Student: The target is a DUF952 domain-containing protein from Acetobacteraceae: MSQSLCHVATEADWSAAQAGEVYAPAALARDGFLHCCTEAQLGFVLARHFTGATGLLVLRFDPDRVGAAIEWVRSEPDQDPFPHLFGPLPTAAIVSATPA
The starting binder is a nanobody: QVQLQESGGGLVQAGGSLRVSCAASGRTSSISVYAWFRQAPGKEREFLAAMPTYLEDKYGDSVRGRFTISRDYAKNSVDLQLDGLRPEDTAVYYCAALRYYRNVDDESNYDYWGQGTQVTVSS

Predicted complex (target, then binder):
Amino acid sequence: MSQSLCHVATEADWSAAQAGEVYAPAALARDGFLHCCTEAQLGFVLARHFTGATGLLVLRFDPDRVGAAIEWVRSEPDQDPFPHLFGPLPTAAIVSATPA
Amino acid sequence: QVQLQESGGGLVQAGGSLRVSCAASGRTSSISVYAWFRQAPGKEREFLAAMPTYLEDKYGDSVRGRFTISRDYAKNSVDLQLDGLRPEDTAVYYCAALRYYRNVDDESNYDYWGQGTQVTVSS
Repeated sequence: MSQSLCHVATEADWSAAQAGEVYAPAALARDGFLHCCTEAQLGFVLARHFTGATGLLVLRFDPDRVGAAIEWVRSEPDQDPFPHLFGPLPTAAIVSATPA
Repeated sequence: QVQLQESGGGLVQAGGSLRVSCAASGRTSSISVYAWFRQAPGKEREFLAAMPTYLEDKYGDSVRGRFTISRDYAKNSVDLQLDGLRPEDTAVYYCAALRYYRNVDDESNYDYWGQGTQVTVSS
């Protein structure tokens, strides 16, 4: 069984996704992919990129249930790679949405 | 260490367009936000746009709808497209980078700054 991956979302984008059954925030169009992480990487992501931000949820999803490609990208040679999801995230693939 | 270098400034007629670019080098994985500011002579530095890695772009009120921040992953640059330029847009344009996310429109939060690129808009 594959492990869930994480994506940090705003409450507004999550609400919009539930109305449309697909999570596709503006950042997807901007970047061409969604920034994701493993559970082990989540603490680092929240501390670096989201300190002081409010109204955030962690979406945990099953990578086997997304239609789009996941590429594991290493930004620095000495870092573990991070997963990038190259398309929208179906709400059917999301297994939990919990406060960050 | 992160180094930022702006380019693309110059002289343009009112109503024209210009693209300024910010090349980032060094440990760029440490950067959470890239931003553009400008400073006209005798004025305080003004927030233009920010592009947080994990959050939506933010624009200053005076430039909303005219300026567009974007990222070129192939060139590792953060660009600002300047459309509908006016003489009052004449300024030195600065790229800035912030390691840990916080209020993106507060210049005092930024860790790294480029040297700036001059944009001059003639009437």
Where do they meet?

Tutor: At target helix residues R30, D31, F44, V45 and A47 to H49, and loop residues including H35, F50, E76, D78 and Q79. Numbering is sequential along each chain, with no antibody scheme. Every structure and effect here is computed, and none is measured.

Student: How do S29N in the binder's CDR1 and P52Q in CDR2 affect the favourability of binding?

Tutor: It is predicted to go down. S29 hydrogen-bonds to target E76, and P52's backbone to target R30. The mutant cannot be placed reliably, and either substitution could be responsible.

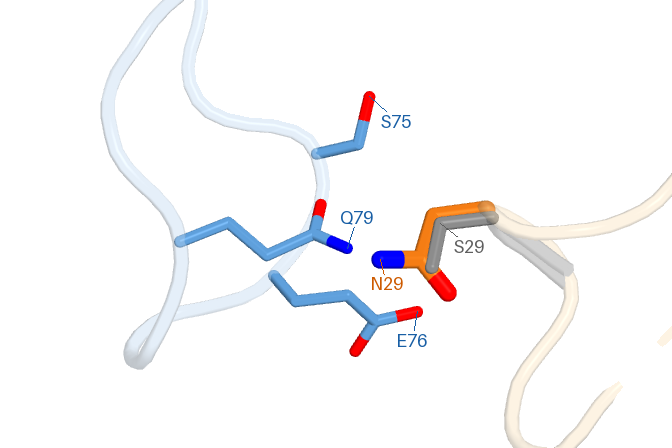
S29N overlaid on the parent's pose near target S75, E76 and Q79, with the old side chain gray, the new orange and target residues blue. Each close-up shows one of several predicted models, with close polar atoms joined by dashes; some don't hold up in repeat predictions, and the text doesn't count them.

Student: Would D57Q in CDR2 disrupt binding?

Tutor: No, predicted binding improves greatly, and this becomes the parent. D57 forms a salt bridge with target R30, which Q57 only grazes. However, framework Y73 gains contact with target H35, and a repulsion between binder E56 and target D13 disappears. A better overall seating may outweigh the lost bridge.

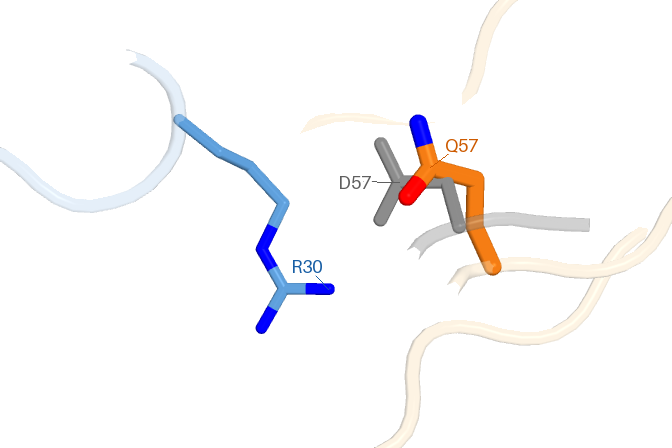
D57Q beside target R30.

Student: Could S29D with T53K in CDR2 cost the binder some grip?

Tutor: Yes, the predicted grip loosens sharply, and no dependable pose emerges. S29 bonds to target E76, while T53 contacts target R30, H35 and H49. Aspartate near E76 and lysine near R30 could each bring repulsion.

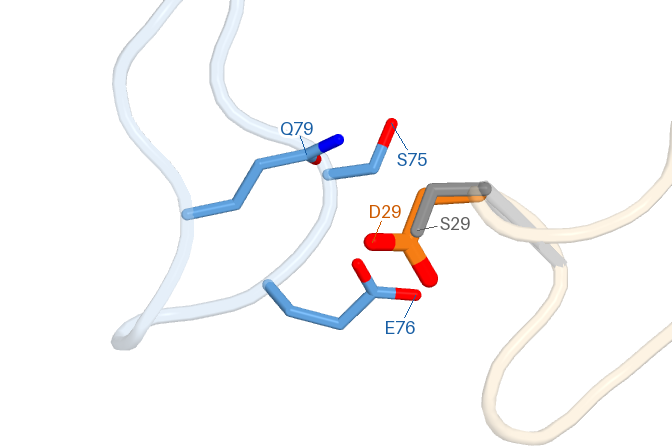
S29D overlaid on the parent's pose near target S75, E76 and Q79.

Student: Would you keep S29K with Y101L in CDR3, or drop it?

Tutor: Drop it; predicted binding suffers badly. The parent's S29 bonds to target E76, and Y101 to the backbone of target R48 while resting on H49. Lysine might seem to suit E76, but the mutant's placement is too uncertain to blame either substitution.

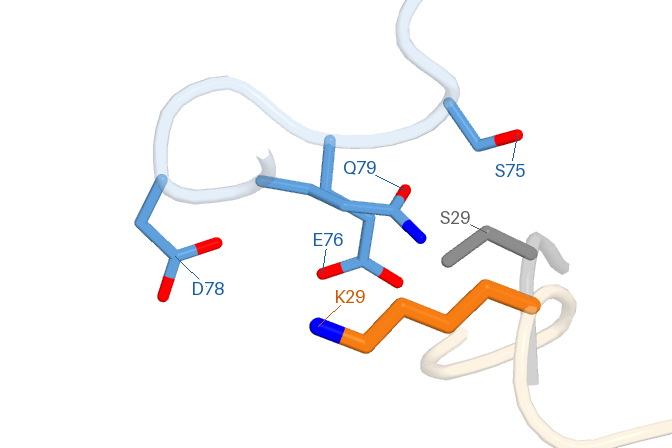
S29K near target E76, D78 and Q79.

Student: Would S30D in CDR1 with Y100W in CDR3 bind weaker than the parent, or stronger?

Tutor: Stronger, by prediction, so both carry forward. D30 retains serine's backbone hydrogen bond to target R48 and adds a salt bridge. W100 gives up tyrosine's hydrogen bond to R48 but spreads its larger ring over both A47 and R48. Either could help.

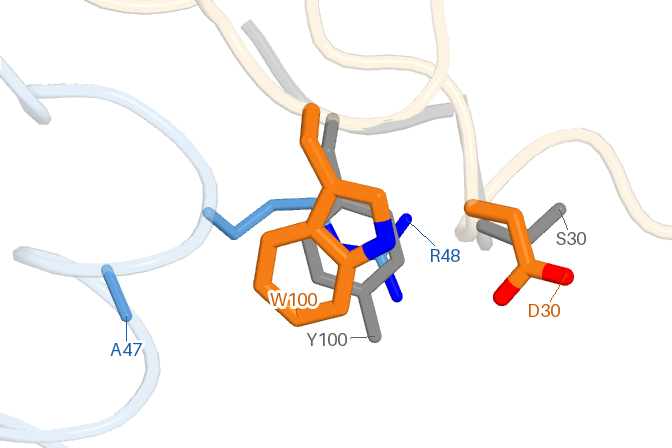
Y100W and S30D beside target A47 and R48.

Student: Would D30R with Y101V make a stronger or a weaker candidate?

Tutor: Far weaker, the predictions suggest. Position 30 trades its salt bridge with target R48 for one with E76, and binder S29 loses its backbone bond to E76. V101 keeps the bond to R48 and adds packing on target F50 and T51. A positive charge near R48 may hurt, though the substitutions act together.

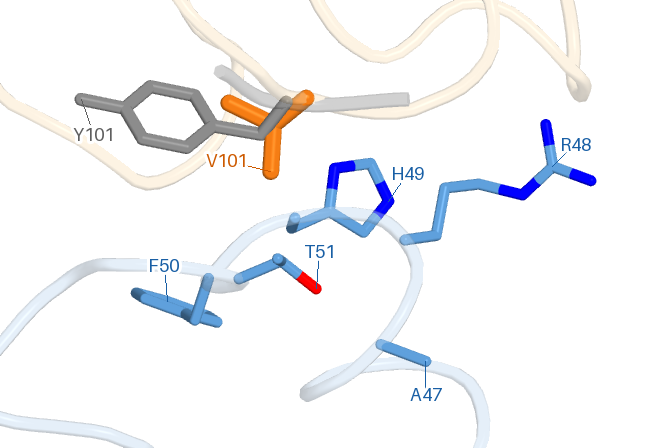
Y101V beside target R48, H49, F50 and T51.

Student: What does Y54F in CDR2 do to the favourability of binding?

Tutor: The computed favourability falls. Both rings lie against target H35, V45, H49 and F50, but binder T53 loses packing on H49, and Y73 on H35. Removing the hydroxyl may subtly shift the fit.

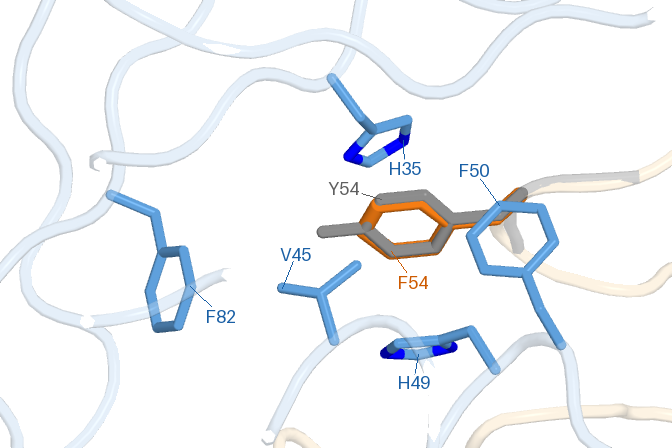
Y54F among target H35, V45, H49 and F50.

Student: Would Y54N with R99I in CDR3 disrupt binding?

Tutor: Yes, binding is predicted to weaken. N54 gains a hydrogen bond to target H49 but no longer reaches V45. I99 removes arginine's repulsion with target R48, along with its backbone bond there. Binder Y73 also leaves target H35.

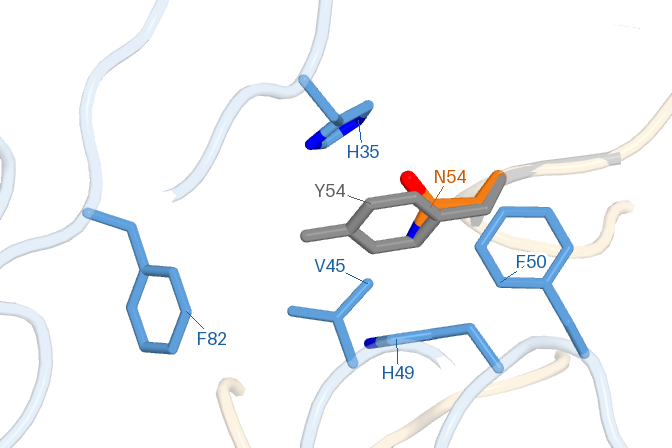
Y54N among target H35, V45, H49 and F50.

Student: Could going back with W100Y cost some grip?

Tutor: Yes, the modelled grip loosens. Tyrosine recovers its hydrogen bond to target R48 but loses the packing on A47. This isolates tryptophan's benefit, which probably comes from its broader surface.

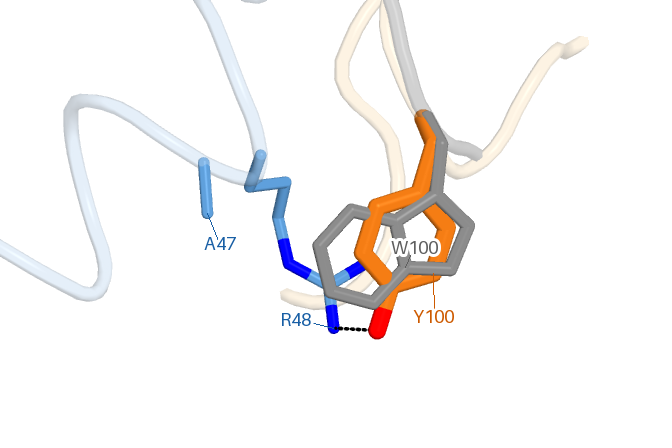
W100Y beside target A47 and R48.

Student: Would you keep Y54N on its own?

Tutor: Drop it; predicted binding suffers heavily. Again it trades target V45 for a hydrogen bond to H49, and binder Q57 loses a hydrogen bond the parent makes to target R30. Asparagine may be too short here. The milder loss alongside R99I hints that R99I compensates somewhat.

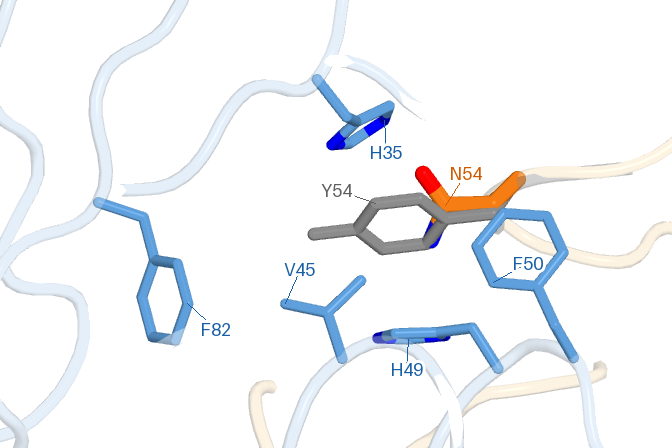
Y54N among target H35, V45, H49 and F50.

Student: Would Y54F with its neighbour L55Q bind weaker or stronger?

Tutor: Much weaker, according to the model. F54 retains tyrosine's partners. Q55 keeps leucine's contacts with target R30 and F50 and adds a hydrogen bond to H49's backbone, while binder Q57 loses its bond to R30. The drop exceeds that of Y54F alone, suggesting a polar side chain suits position 55 poorly.

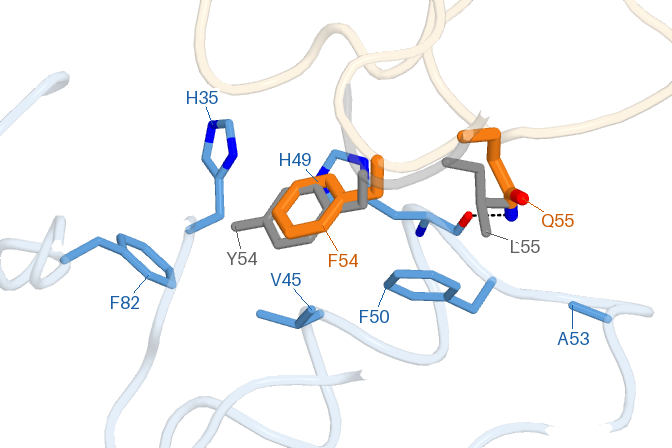
Y54F and L55Q near target H35, V45, H49 and F50.

Student: Is M51Q in CDR2 with W100D a stronger or a weaker candidate?

Tutor: Much weaker, it seems from the prediction. M51 lies against target R30, whereas Q51 hardly reaches it, and binder P52 loses its backbone bond there. D100 replaces ring packing on target A47 and R48 with a salt bridge to R48. That apparently cannot repay the combined losses.

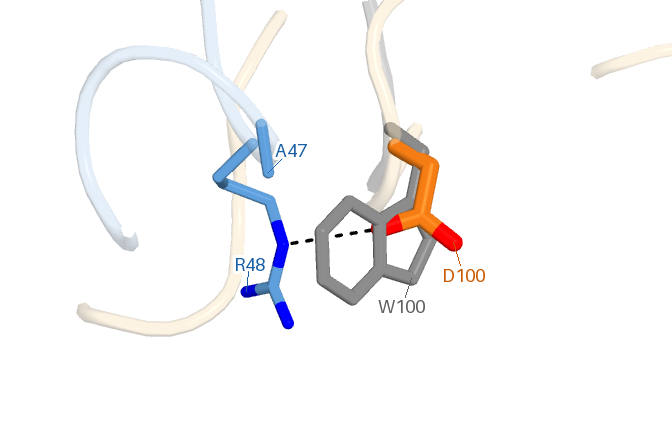
W100D beside target A47 and R48.

Student: How do T53I and Y54Q affect the favourability of binding?

Tutor: It is predicted to go up, making this the parent. I53 keeps threonine's backbone bond to target R30 and its packing on H35 and H49. Q54 retains target H35, H49 and F50 but loses V45. Binder S29 gains a hydrogen bond to target Q79, and Y73 switches its bond from target H35 to D31. Isoleucine may pack better, but the contacts do not clearly explain the gain, and neither substitution can take sole credit.

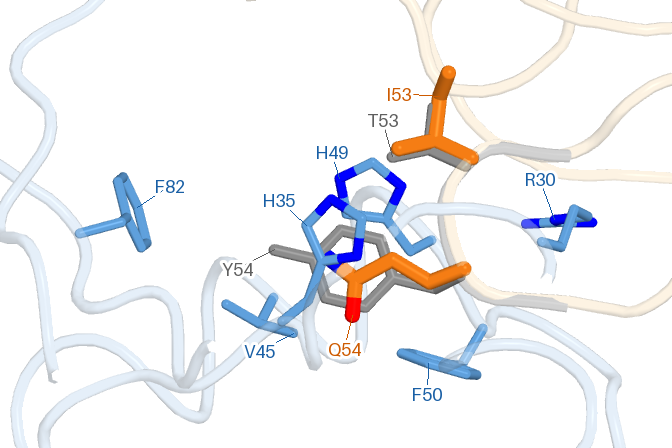
Y54Q and T53I near target R30, H35, H49 and F50.

Student: Would L55S disrupt binding?

Tutor: Yes, severely in the prediction, which yields no trustworthy pose. L55 rests on target F50 while its backbone bonds to R30. Serine is probably too small and polar to replace that hydrophobic contact.

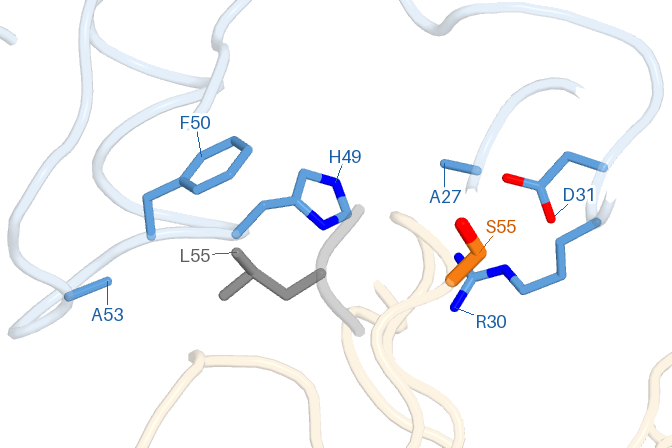
L55S overlaid on the parent's pose near target R30, H49 and F50.

Student: Could Y101V alone cost some grip?

Tutor: Yes, the expected grip loosens. Valine preserves the backbone bond to target R48 and the packing on H49 and F50, and adds packing on R48 and T51. The contacts do not explain the loss; perhaps a flat ring fits better.

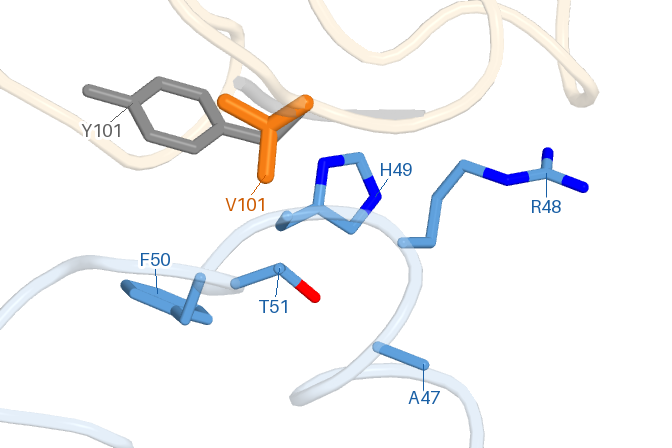
Y101V beside target R48, H49, F50 and T51.

Student: Would you keep Q54N or drop it?

Tutor: Drop it; computed binding falls steeply, with no reliable pose. Q54 sits against target H35, H49 and F50. Asparagine offers the same amide one carbon shorter, so reach probably matters.

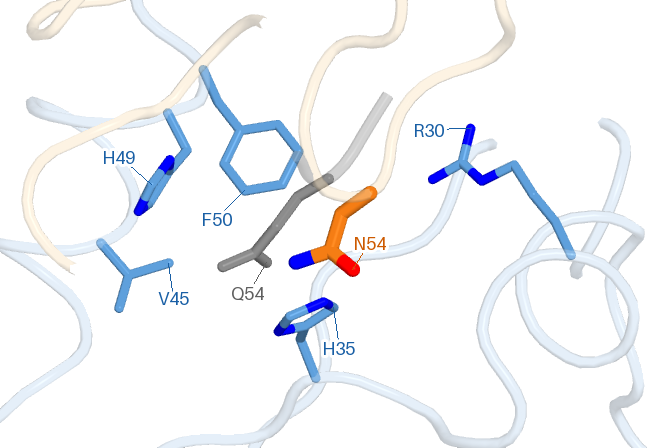
Q54N near target H35, H49 and F50.

Student: Would L55F bind weaker than the parent, or stronger?

Tutor: Far weaker, by prediction. Leucine's contacts with target F50 and R30 give way to an uncertain placement. Phenylalanine is hydrophobic too, so its bulk or shape is the likely problem.

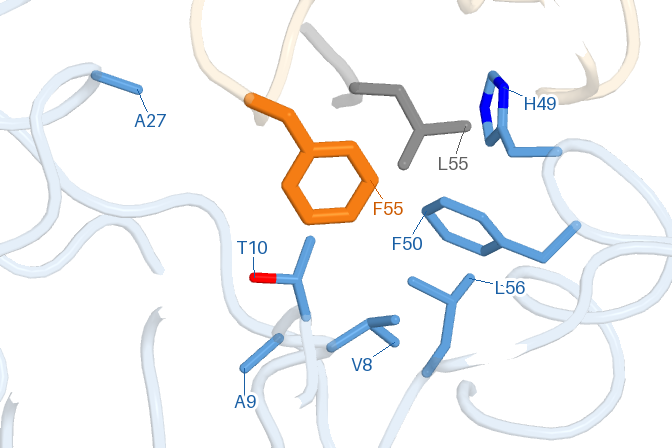
L55F near target A27, H49 and F50.

Student: Which design comes out best?

Tutor: The one carrying S30D, T53I, Y54Q, D57Q and Y100W: QVQLQESGGGLVQAGGSLRVSCAASGRTSDISVYAWFRQAPGKEREFLAAMPIQLEQKYGDSVRGRFTISRDYAKNSVDLQLDGLRPEDTAVYYCAALRWYRNVDDESNYDYWGQGTQVTVSS
Its modelled interface is confident, and its predicted binding far exceeds that of the start.

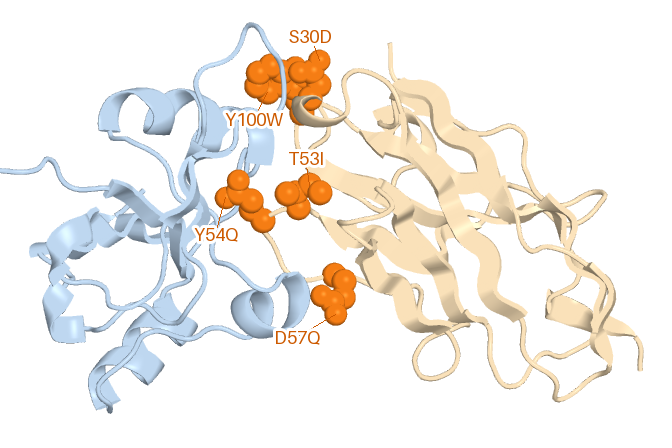
The final complex, with the target pale blue, the binder pale orange and side chains that differ from the start as orange spheres.

Student: What does this target want from a binder?

Tutor: The predictions favour two main anchors. Around target R48, they favour binder D30 for a salt bridge, a broad ring at 100, and tyrosine at 101, bonded through its backbone. Around target R30, H35, H49 and F50, they favour CDR2 backbone hydrogen bonds, isoleucine at 53 paired with glutamine at 54, leucine at 55, and neutral glutamine over aspartate at 57. Binder R27 and S29 hold the acidic loop around target E76.

They disfavour asparagine or phenylalanine at 54, serine or phenylalanine at 55, and valine at 101. Replacing S29, M51 or P52, or putting arginine at 30, lysine at 53, glutamine at 55 or aspartate at 100, also looks risky, though the evidence comes only from paired substitutions. An extra hydrogen bond or salt bridge does not by itself ensure better predicted binding.